Q: What surface of Alr0964, a protein from Cyanobacteriota, does this nanobody cover?

The target: MEPDKLIQAFTQVVRNQDYVFSPEAIVAIPELLNELAQLETQPPDLFAEAIRQWYLDYEDVRDAVLIEEREIEKVSKSKPEIQENTQENRYRVVQDELKRLQETKTSNNQTKQP

The starting binder: EVQLLESGGGEVQPGGSLRLSCAASGFTFKDSPMSWYRQAPGKQREWVSTILRRGYAAYAESVKGRFTISRDNAKNTLYLQMSSLRAEDTAVYYCAKAVPIEVGGRPVLKEYWGQGTLVTVKP

Folding the sequences together gives this model.
């Protein structure tokens, strides 16, 4: 498993595919953020593995990440010089996108039904 | 308050084994990644190993294959099984965790570790 590919794929899913995150997954985001913050100075395989273990409980997220990993692999083989982000930048980006998703979903879910 | 207490250090001959323990309190141990670090005399503290909540572990290259990190969530205890010990493994060993906190309204990563336990591998 390539840690950077997993992190990139998960970031894209969080950024672009909010519909795969169930209410249960959204409620679990703070636990993931707390764990990731503790892993920022650790080897990248630990950071990626924490993300993977988190989404294994959320089938739609898991499936979306696996599909996105395949798409990233295709682009990397076609354009091998695209990857320019540092490890630290990717760690920060994924956490920022998770915070944004949590805030967006909480705000949008306050609609009362007639 | 996070509290960490290491034990199990001592003197050992090269090729020997030791098991270190770390008693943890003040946080939900089973939900937290936990780490071992070590500091040899006159050197900077170095990362040894980290274990995730579900048991996945990573190791520094210098100890891979010789050290095994484990956890007992029922006892809130972290372990480091050391085997095939070498003189370069002589150090004070610390268990550790990092906690995001706010200082003056800004997020800061605070590291907690205990007093450490001394491991001496005789030449």
């Amino acid at each position: 498993m390539e840690p950077d590919k997993l992190i990139q794929a998960f970031t894209q899913v969080v950024r672009n595919q909010d519909y795969v995150f169930s209410p249960e997954a959204i409620v679990a985001i703070p636990e993931l953020l707390n764990e990731l913050a503790q892993l920022e100075t650790q080897p990248p395989d630990l950071f990626a593995e924490a993300i993977r273990q988190w989404y294994l409980d959320y089938e739609d997220v898991r499936d979306a990440v696996l599909i996105e990993e395949r798409e990233i692999e295709k682009v990397s083989k076609s354009k091998p010089e695209i990857q320019e982000n540092t490890q630290e930048n990717r760690y920060r980006v994924v956490q920022d996108e998770l915070k944004r998703l949590q805030e967006t979903k909480t705000s949008n879910n306050q609609t009362k039904q007639p | 308050e996070v509290q960490l207490l290491e034990s199990g250090g001592g003197e050992v001959q090269p090729g020997g084994s030791l098991r270190l323990s770390c008693a943890a309190s003040g946080f939900t141990f089973k939900d937290s990644p936990m780490s071992w670090y070590r500091q040899a005399p006159g050197k900077q503290r170095e990362w040894v190993s980290t274990i995730l909540r579900r048991g996945y572990a990573a190791y520094a290259e210098s100890v891979k294959g010789r050290f095994t990190i484990s956890r007992d969530n029922a006892k809130n205890t972290l372990y480091l099984q050391m085997s095939s010990l070498r003189a370069e493994d002589t150090a004070v060993y610390y268990c550790a965790k990092a906690v995001p906190i706010e200082v003056g309204g800004r997020p800061v990563l605070k590291e907690y570790w205990g007093q450490g336990t001394l491991v001496t591998v005789k030449p």

A: It covers two helices and the loop between them, where target Leu39 and Leu46 form a hydrophobic patch bordered by acidic residues. Binder Pro33 and Leu52 rest on that patch. Binder Tyr37, Trp47 and Thr50 hydrogen-bond to target Gln42, and binder Lys97 to target Gln38. Numbering is sequential along each chain, not an antibody scheme. Every structure and binding outcome here is a computed prediction, not a measurement.

Q: The first trial makes the substitutions R53K and Y56F in CDR2. Does binding go down?

A: No, predicted binding goes up, and this becomes the template, the design that further substitutions build on. Binder Arg53 lies against target Glu35, whereas lysine only grazes it. Binder Phe56 keeps tyrosine's packing on target Leu46 and Glu49, so the hydroxyl seems dispensable. These contacts do not explain the gain.

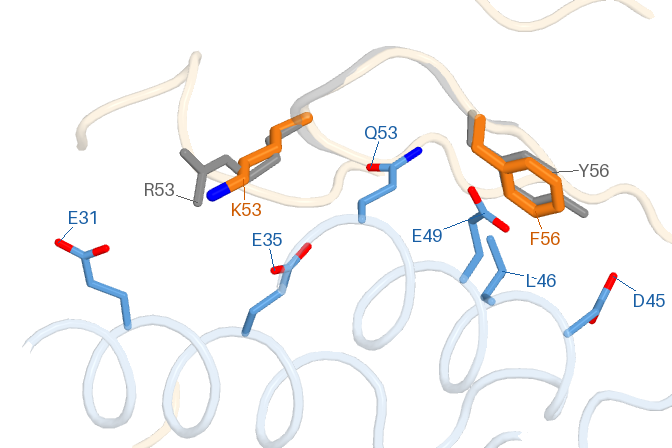
Y56F and R53K, with old side chains gray, new ones orange and target residues, including Glu35, Leu46 and Glu49, blue. Throughout, dashed lines are the polar contacts of just the one model drawn; the text counts only contacts that most of the models share.

Q: True or false: I101L with R106E strengthens binding.

A: False; predicted binding is essentially unchanged, and the template stays. Neither CDR3 position has a lasting contact with the target before or after, which may be why even a charge reversal is tolerated.

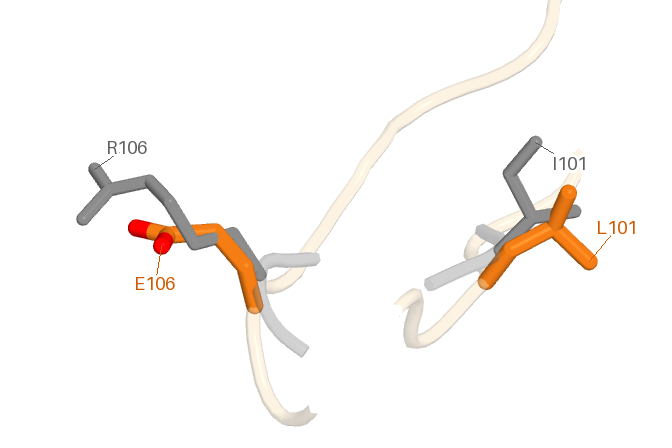
I101L and R106E, with no target residue near enough to draw.

Q: Do P33R, T50S, L52E and A57L make the association less stable?

A: Yes, it is predicted to be far less stable, with no reliable placement of the binder. In the template, binder Pro33, Thr50 and Leu52 cover the hydrophobic patch, while Ala57 only skims it. Putting charges against leucines is plausibly costly, though no substitution is tested alone.

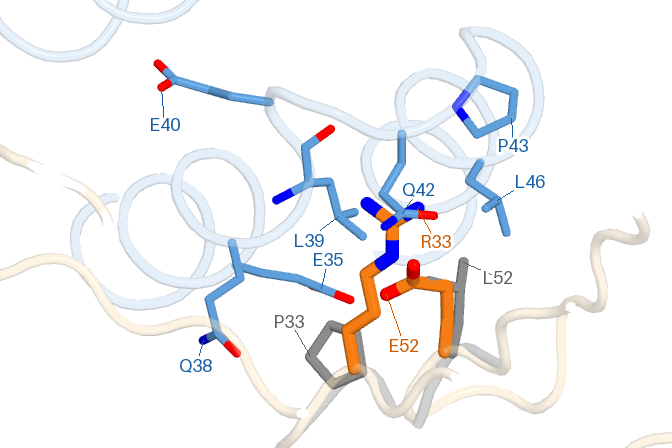
L52E and P33R laid onto the earlier pose, with target Glu35, Leu39 and Leu46.

Q: I need a binder at least as good as the template. Does T50L with A98R clear that bar?

A: No, the prediction falls far short and gives no trustworthy pose. Leucine cannot make binder Thr50's hydrogen bond to target Gln42, and arginine adds bulk and charge where binder Ala98 just reaches target Gln38. Either could spoil the fit.

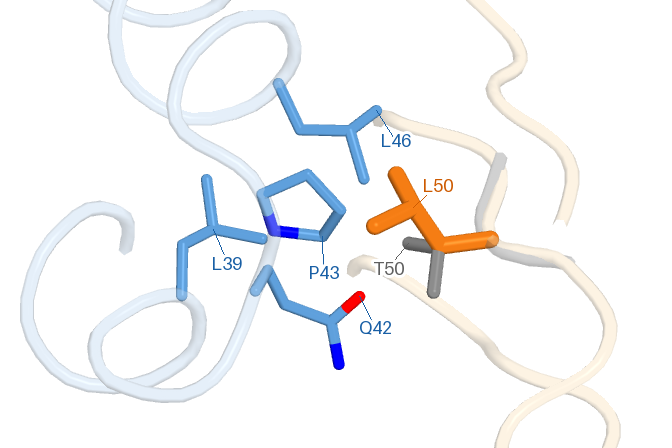
T50L laid onto the earlier pose, with target Leu39, Gln42 and Leu46.

Q: After D31L, A58S, I101L and R106E, does the binder bind more or less avidly?

A: More avidly, by prediction, and all four join the template. In CDR2, binder Ser58 keeps alanine's contact with target Leu46, and its hydroxyl allows a new hydrogen bond to target Asp45. The other positions make no consistent contact. Since I101L with R106E looks neutral, serine is the likeliest contributor, but D31L cannot be excluded.

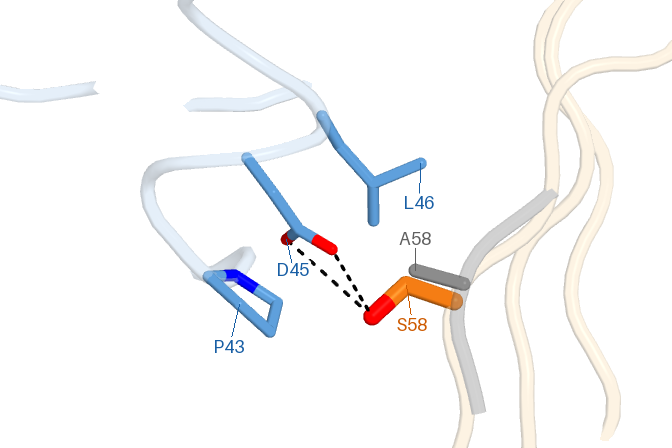
A58S with target Pro43, Asp45 and Leu46.

Q: With L52A and F56H, does binding go down?

A: Yes, predicted binding drops sharply, and the pose is uncertain. Binder Leu52 nestles among target Leu39, Leu46, Glu49 and Ala50, while binder Phe56 in this template covers target Asp45, Leu46 and Glu49. A short alanine and a more polar ring probably leave that surface poorly covered.

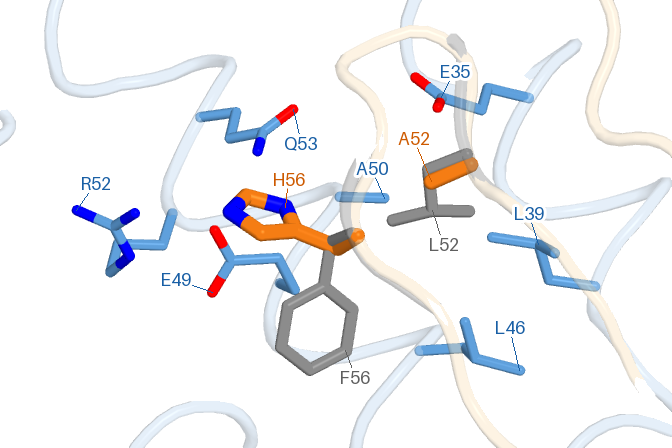
L52A and F56H laid onto the earlier pose, with target Leu39, Leu46 and Glu49.

Q: True or false: T50F with F56M strengthens binding.

A: False; it is predicted to be much weaker, and no dependable pose emerges. Phenylalanine lacks binder Thr50's hydroxyl for target Gln42 and may crowd that spot. Methionine replaces binder Phe56's flat ring with a flexible chain that may pack less well.

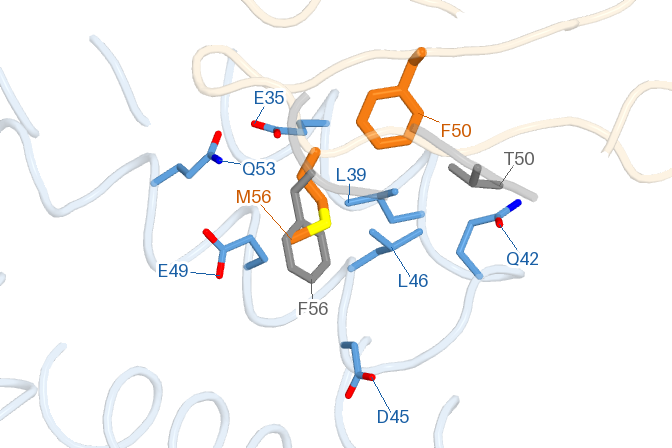
F56M and T50F with target Gln42, Leu46 and Glu49.

Q: Do P33E, S58E, P100V and L109W destabilize the association?

A: Yes, greatly, in the prediction, and the binder moves elsewhere. Binder Glu33 pairs with target Arg70 and Lys74, while binder Val100 and Trp109 settle around target Leu66. At the original site, the new glutamates would face target Glu35 and Asp45, so repulsion may drive the move.

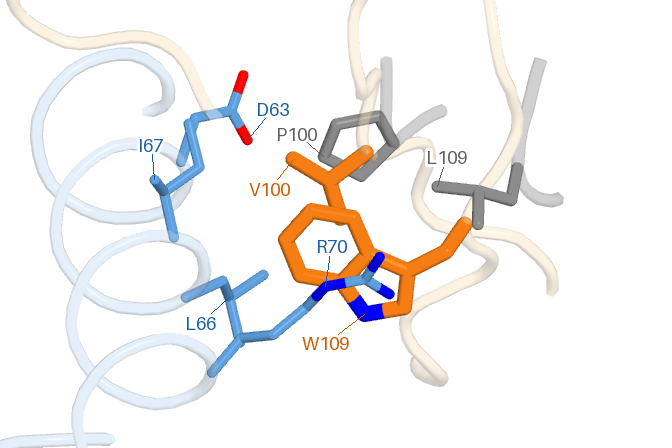
P100V and L109W with target Asp63, Leu66, Ile67 and Arg70, the old binder laid onto the variant's pose.

Q: Is the variant with F56H and P107W at least as good as the template?

A: No, it is predicted to fall short. Binder His56 keeps target Glu49 but loses phenylalanine's hold on Asp45 and Leu46. Binder Trp107 reaches target Leu33 and Ala37, which proline does not, yet that apparently fails to compensate.

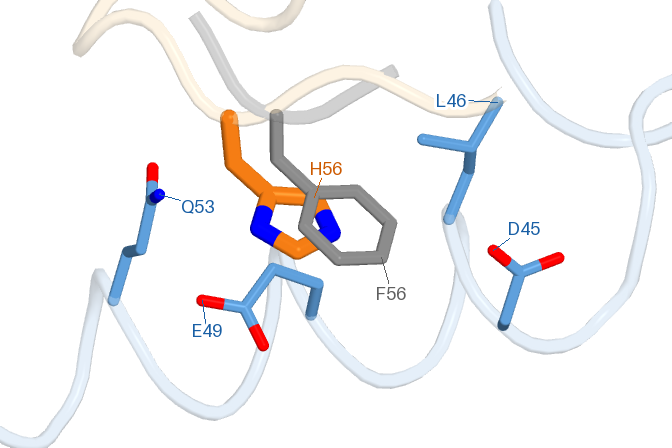
F56H with target Asp45, Leu46 and Glu49.

Q: After P33S, K53H, L109F and E111L, is binding more or less avid?

A: Far less avid, as modelled. Binder Ser33 hydrogen-bonds to target Glu35 but gives up proline's packing on Gln38 and Leu39. Binder His53 lacks the salt bridge that Lys53 makes to target Glu35 in the current template. Binder Phe109 gains packing on target Ala37 and Gln38, but binder Lys97 loses its hydrogen bond.

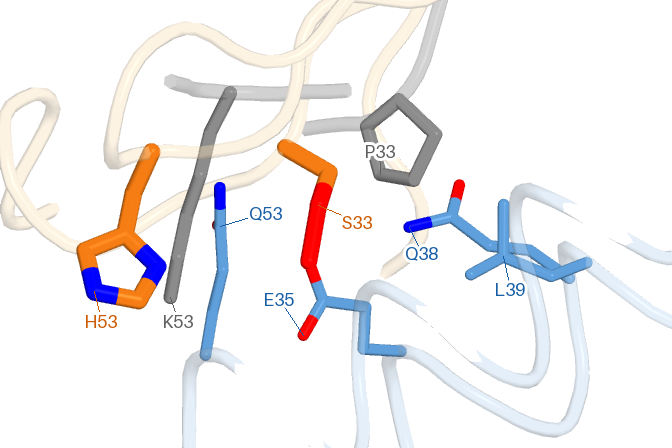
P33S and K53H with target Glu35, Gln38, Leu39 and Gln53.

Q: Does binding go down with P33I, S35T, F56K and P107Q?

A: Yes, predicted binding falls steeply. Binder Ile33 preserves proline's contacts, and binder Gln107 gains a hydrogen bond to target Glu40. However, binder Lys56 leaves target Asp45 and Leu46, and binder Tyr37 and Lys97 lose their bonds to the target glutamines. Those central losses probably outweigh the additions.

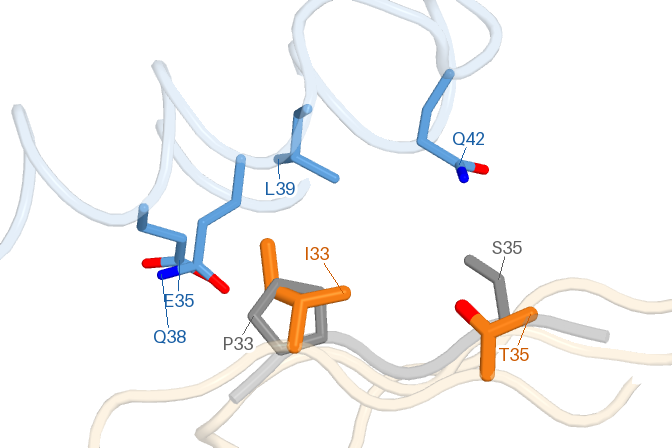
P33I and S35T with target Glu35, Gln38, Leu39 and Gln42.

Q: True or false: F56G, S58R, P107R and L109P together strengthen binding.

A: False; computed binding is far weaker. Binder Arg58 and Arg107 form salt bridges with target Asp45 and Glu40, respectively. But glycine removes binder Phe56's packing, Arg107 sits near the like charge of target Lys99, and binder Tyr37 loses its bond to target Gln42. New salt bridges seem insufficient to offset this.

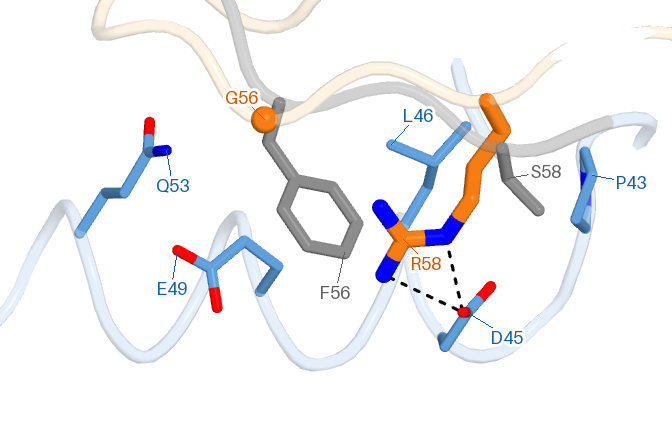
S58R and F56G with target Asp45, Leu46 and Glu49.

Q: Do L52V, K53H, S58D and L109H make the complex less stable?

A: Yes, it is expected to be much less stable. The shorter binder Val52 no longer reaches target Glu49 or Ala50, binder His53 forfeits the salt bridge to target Glu35, and binder Asp58 puts a negative charge beside target Asp45. Each could contribute, despite new hydrogen bonds from binder His109 to target Ala37 and Glu40.

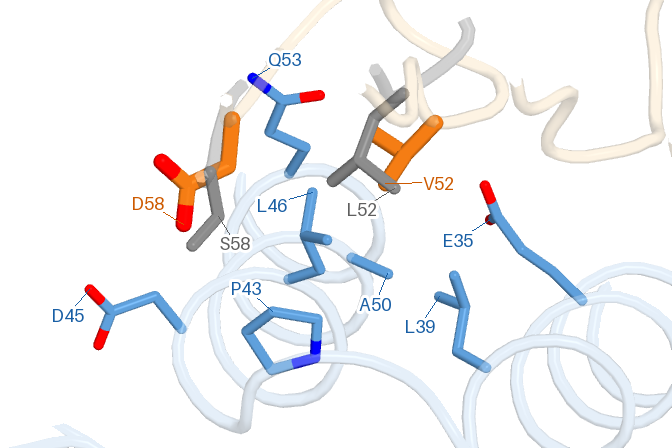
L52V and S58D with target Leu39, Asp45, Leu46 and Ala50.

Q: Does F56H with A98H meet the bar the template sets?

A: No, its predicted binding is weaker. Binder His98 only brushes the target, much as alanine does, while binder His56 again loses target Asp45 and Leu46. The repeat suggests that histidine is a poor replacement for phenylalanine here, although it is never tested alone.

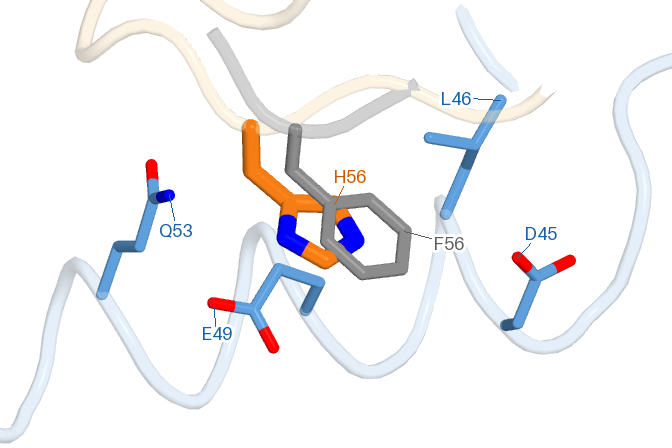
F56H with target Asp45, Leu46, Glu49 and Gln53.

Q: After the reversions K53R and S58A, does the binder bind more or less avidly?

A: Much less avidly, the prediction says. Binder Arg53 pairs with target Glu31 instead of Glu35, and binder Ala58 still touches target Leu46 but has no hydroxyl for Asp45. Even conservative substitutions can change polar partners, though the share of each in this loss is unknown.

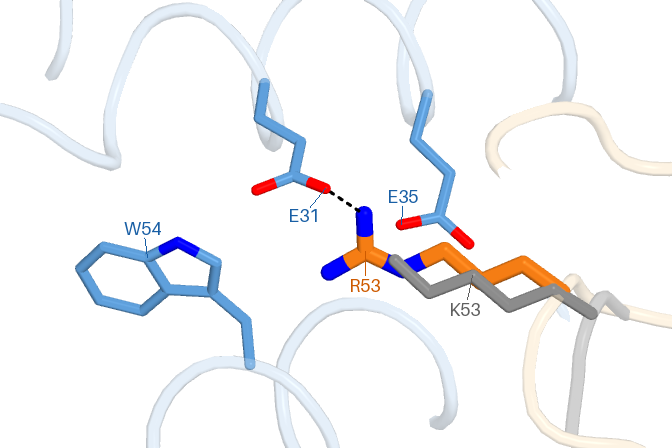
K53R with target Glu31, Glu35 and Trp54.

Q: With S32T, S58L, A98S and L109N, does binding go down?

A: Yes, by a large predicted margin. Binder Leu58 lies against target Pro43 and Leu46 but sacrifices serine's bond to Asp45. Binder Ser98 meets target Gln38 as binder Lys97 loses its bond there, and the other two positions stay marginal. Trading hydrogen bonds for packing seems unhelpful here.

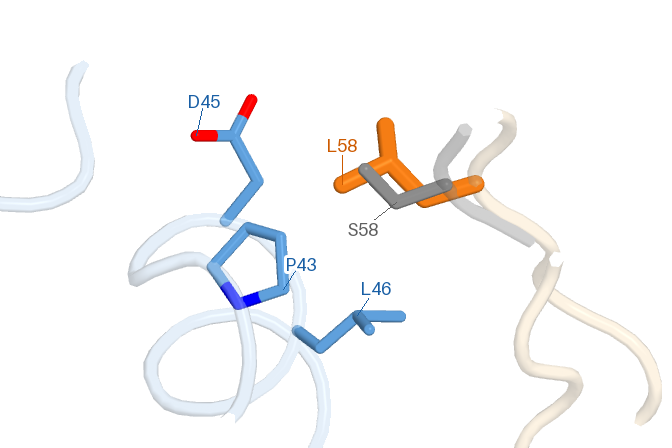
S58L with target Pro43, Asp45 and Leu46.

Q: True or false: S32P, S35D, K97R and P107E improve binding.

A: False; modelled binding weakens greatly. Binder Arg97 keeps lysine's charge but not its hydrogen bond to target Gln38, and binder Thr50 loses its grip on target Gln42. A new salt bridge from binder Glu107 to target Lys99 apparently cannot make up for the loosened center.

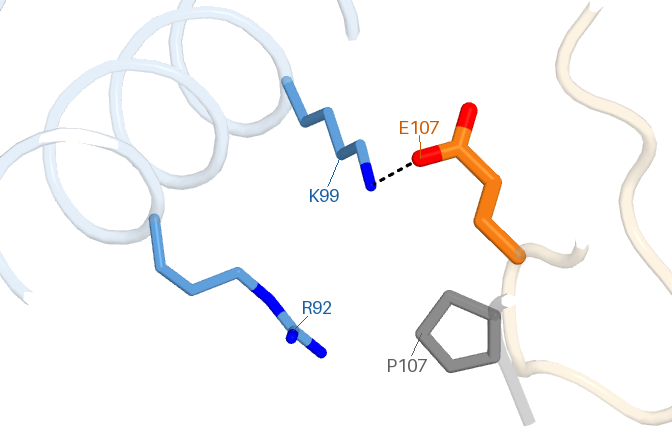
P107E with target Arg92 and Lys99.

Q: Do K53N and L109M make the association less stable?

A: Yes, far less stable in the prediction. Binder Asn53 still contacts target Glu35, including through a backbone hydrogen bond, but has no charge for a salt bridge. Binder Met109 gains packing on target Gln38 as binder Pro100 loses it, and binder Tyr37's bond to target Gln42 disappears. The lost polar contacts are a plausible cause.

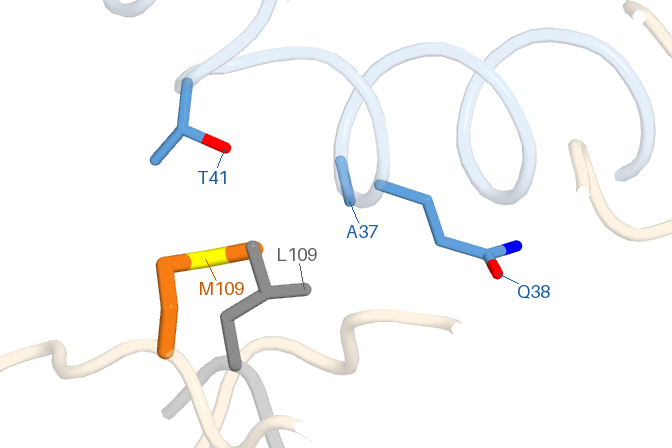
L109M with target Ala37, Gln38 and Thr41.

Q: Which design is best overall?

A: The template from the fifth trial, carrying D31L, R53K, Y56F, A58S, I101L and R106E. It is predicted to bind far better than the starting design, with moderate confidence in its interface.

Its sequence: EVQLLESGGGEVQPGGSLRLSCAASGFTFKLSPMSWYRQAPGKQREWVSTILKRGFASYAESVKGRFTISRDNAKNTLYLQMSSLRAEDTAVYYCAKAVPLEVGGEPVLKEYWGQGTLVTVKP

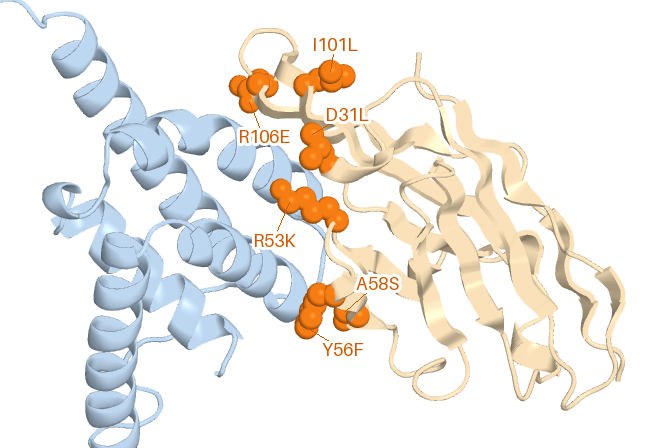
The final complex, with the target pale blue, the binder pale orange and side chains that differ from the start as orange spheres.

Q: What does this target want from a binder?

A: The predictions favor hydrophobic cover over target Leu39 and Leu46, supplied by binder Pro33, a full-length Leu52 and the ring of Phe56. They also favor hydrogen bonds from binder Tyr37, Trp47 and a small Thr50 to target Gln42, and from binder Lys97 to target Gln38, where binder Pro100 packs. Along the acidic border, binder Lys53 pairs with target Glu35, binder Ser58 offers a compact hydroxyl to target Asp45, and binder Arg54, never varied, pairs with target Asp57.

Because the substitutions come in groups, these preferences are inferences. The predictions disfavor variants with bulk at binder position 50, shorter or more polar side chains at 52 and 56, acids at 33 or 58, or no positive charge at 53. Extra contacts from binder positions 107 and 109 never rescue a variant that gives up central ones.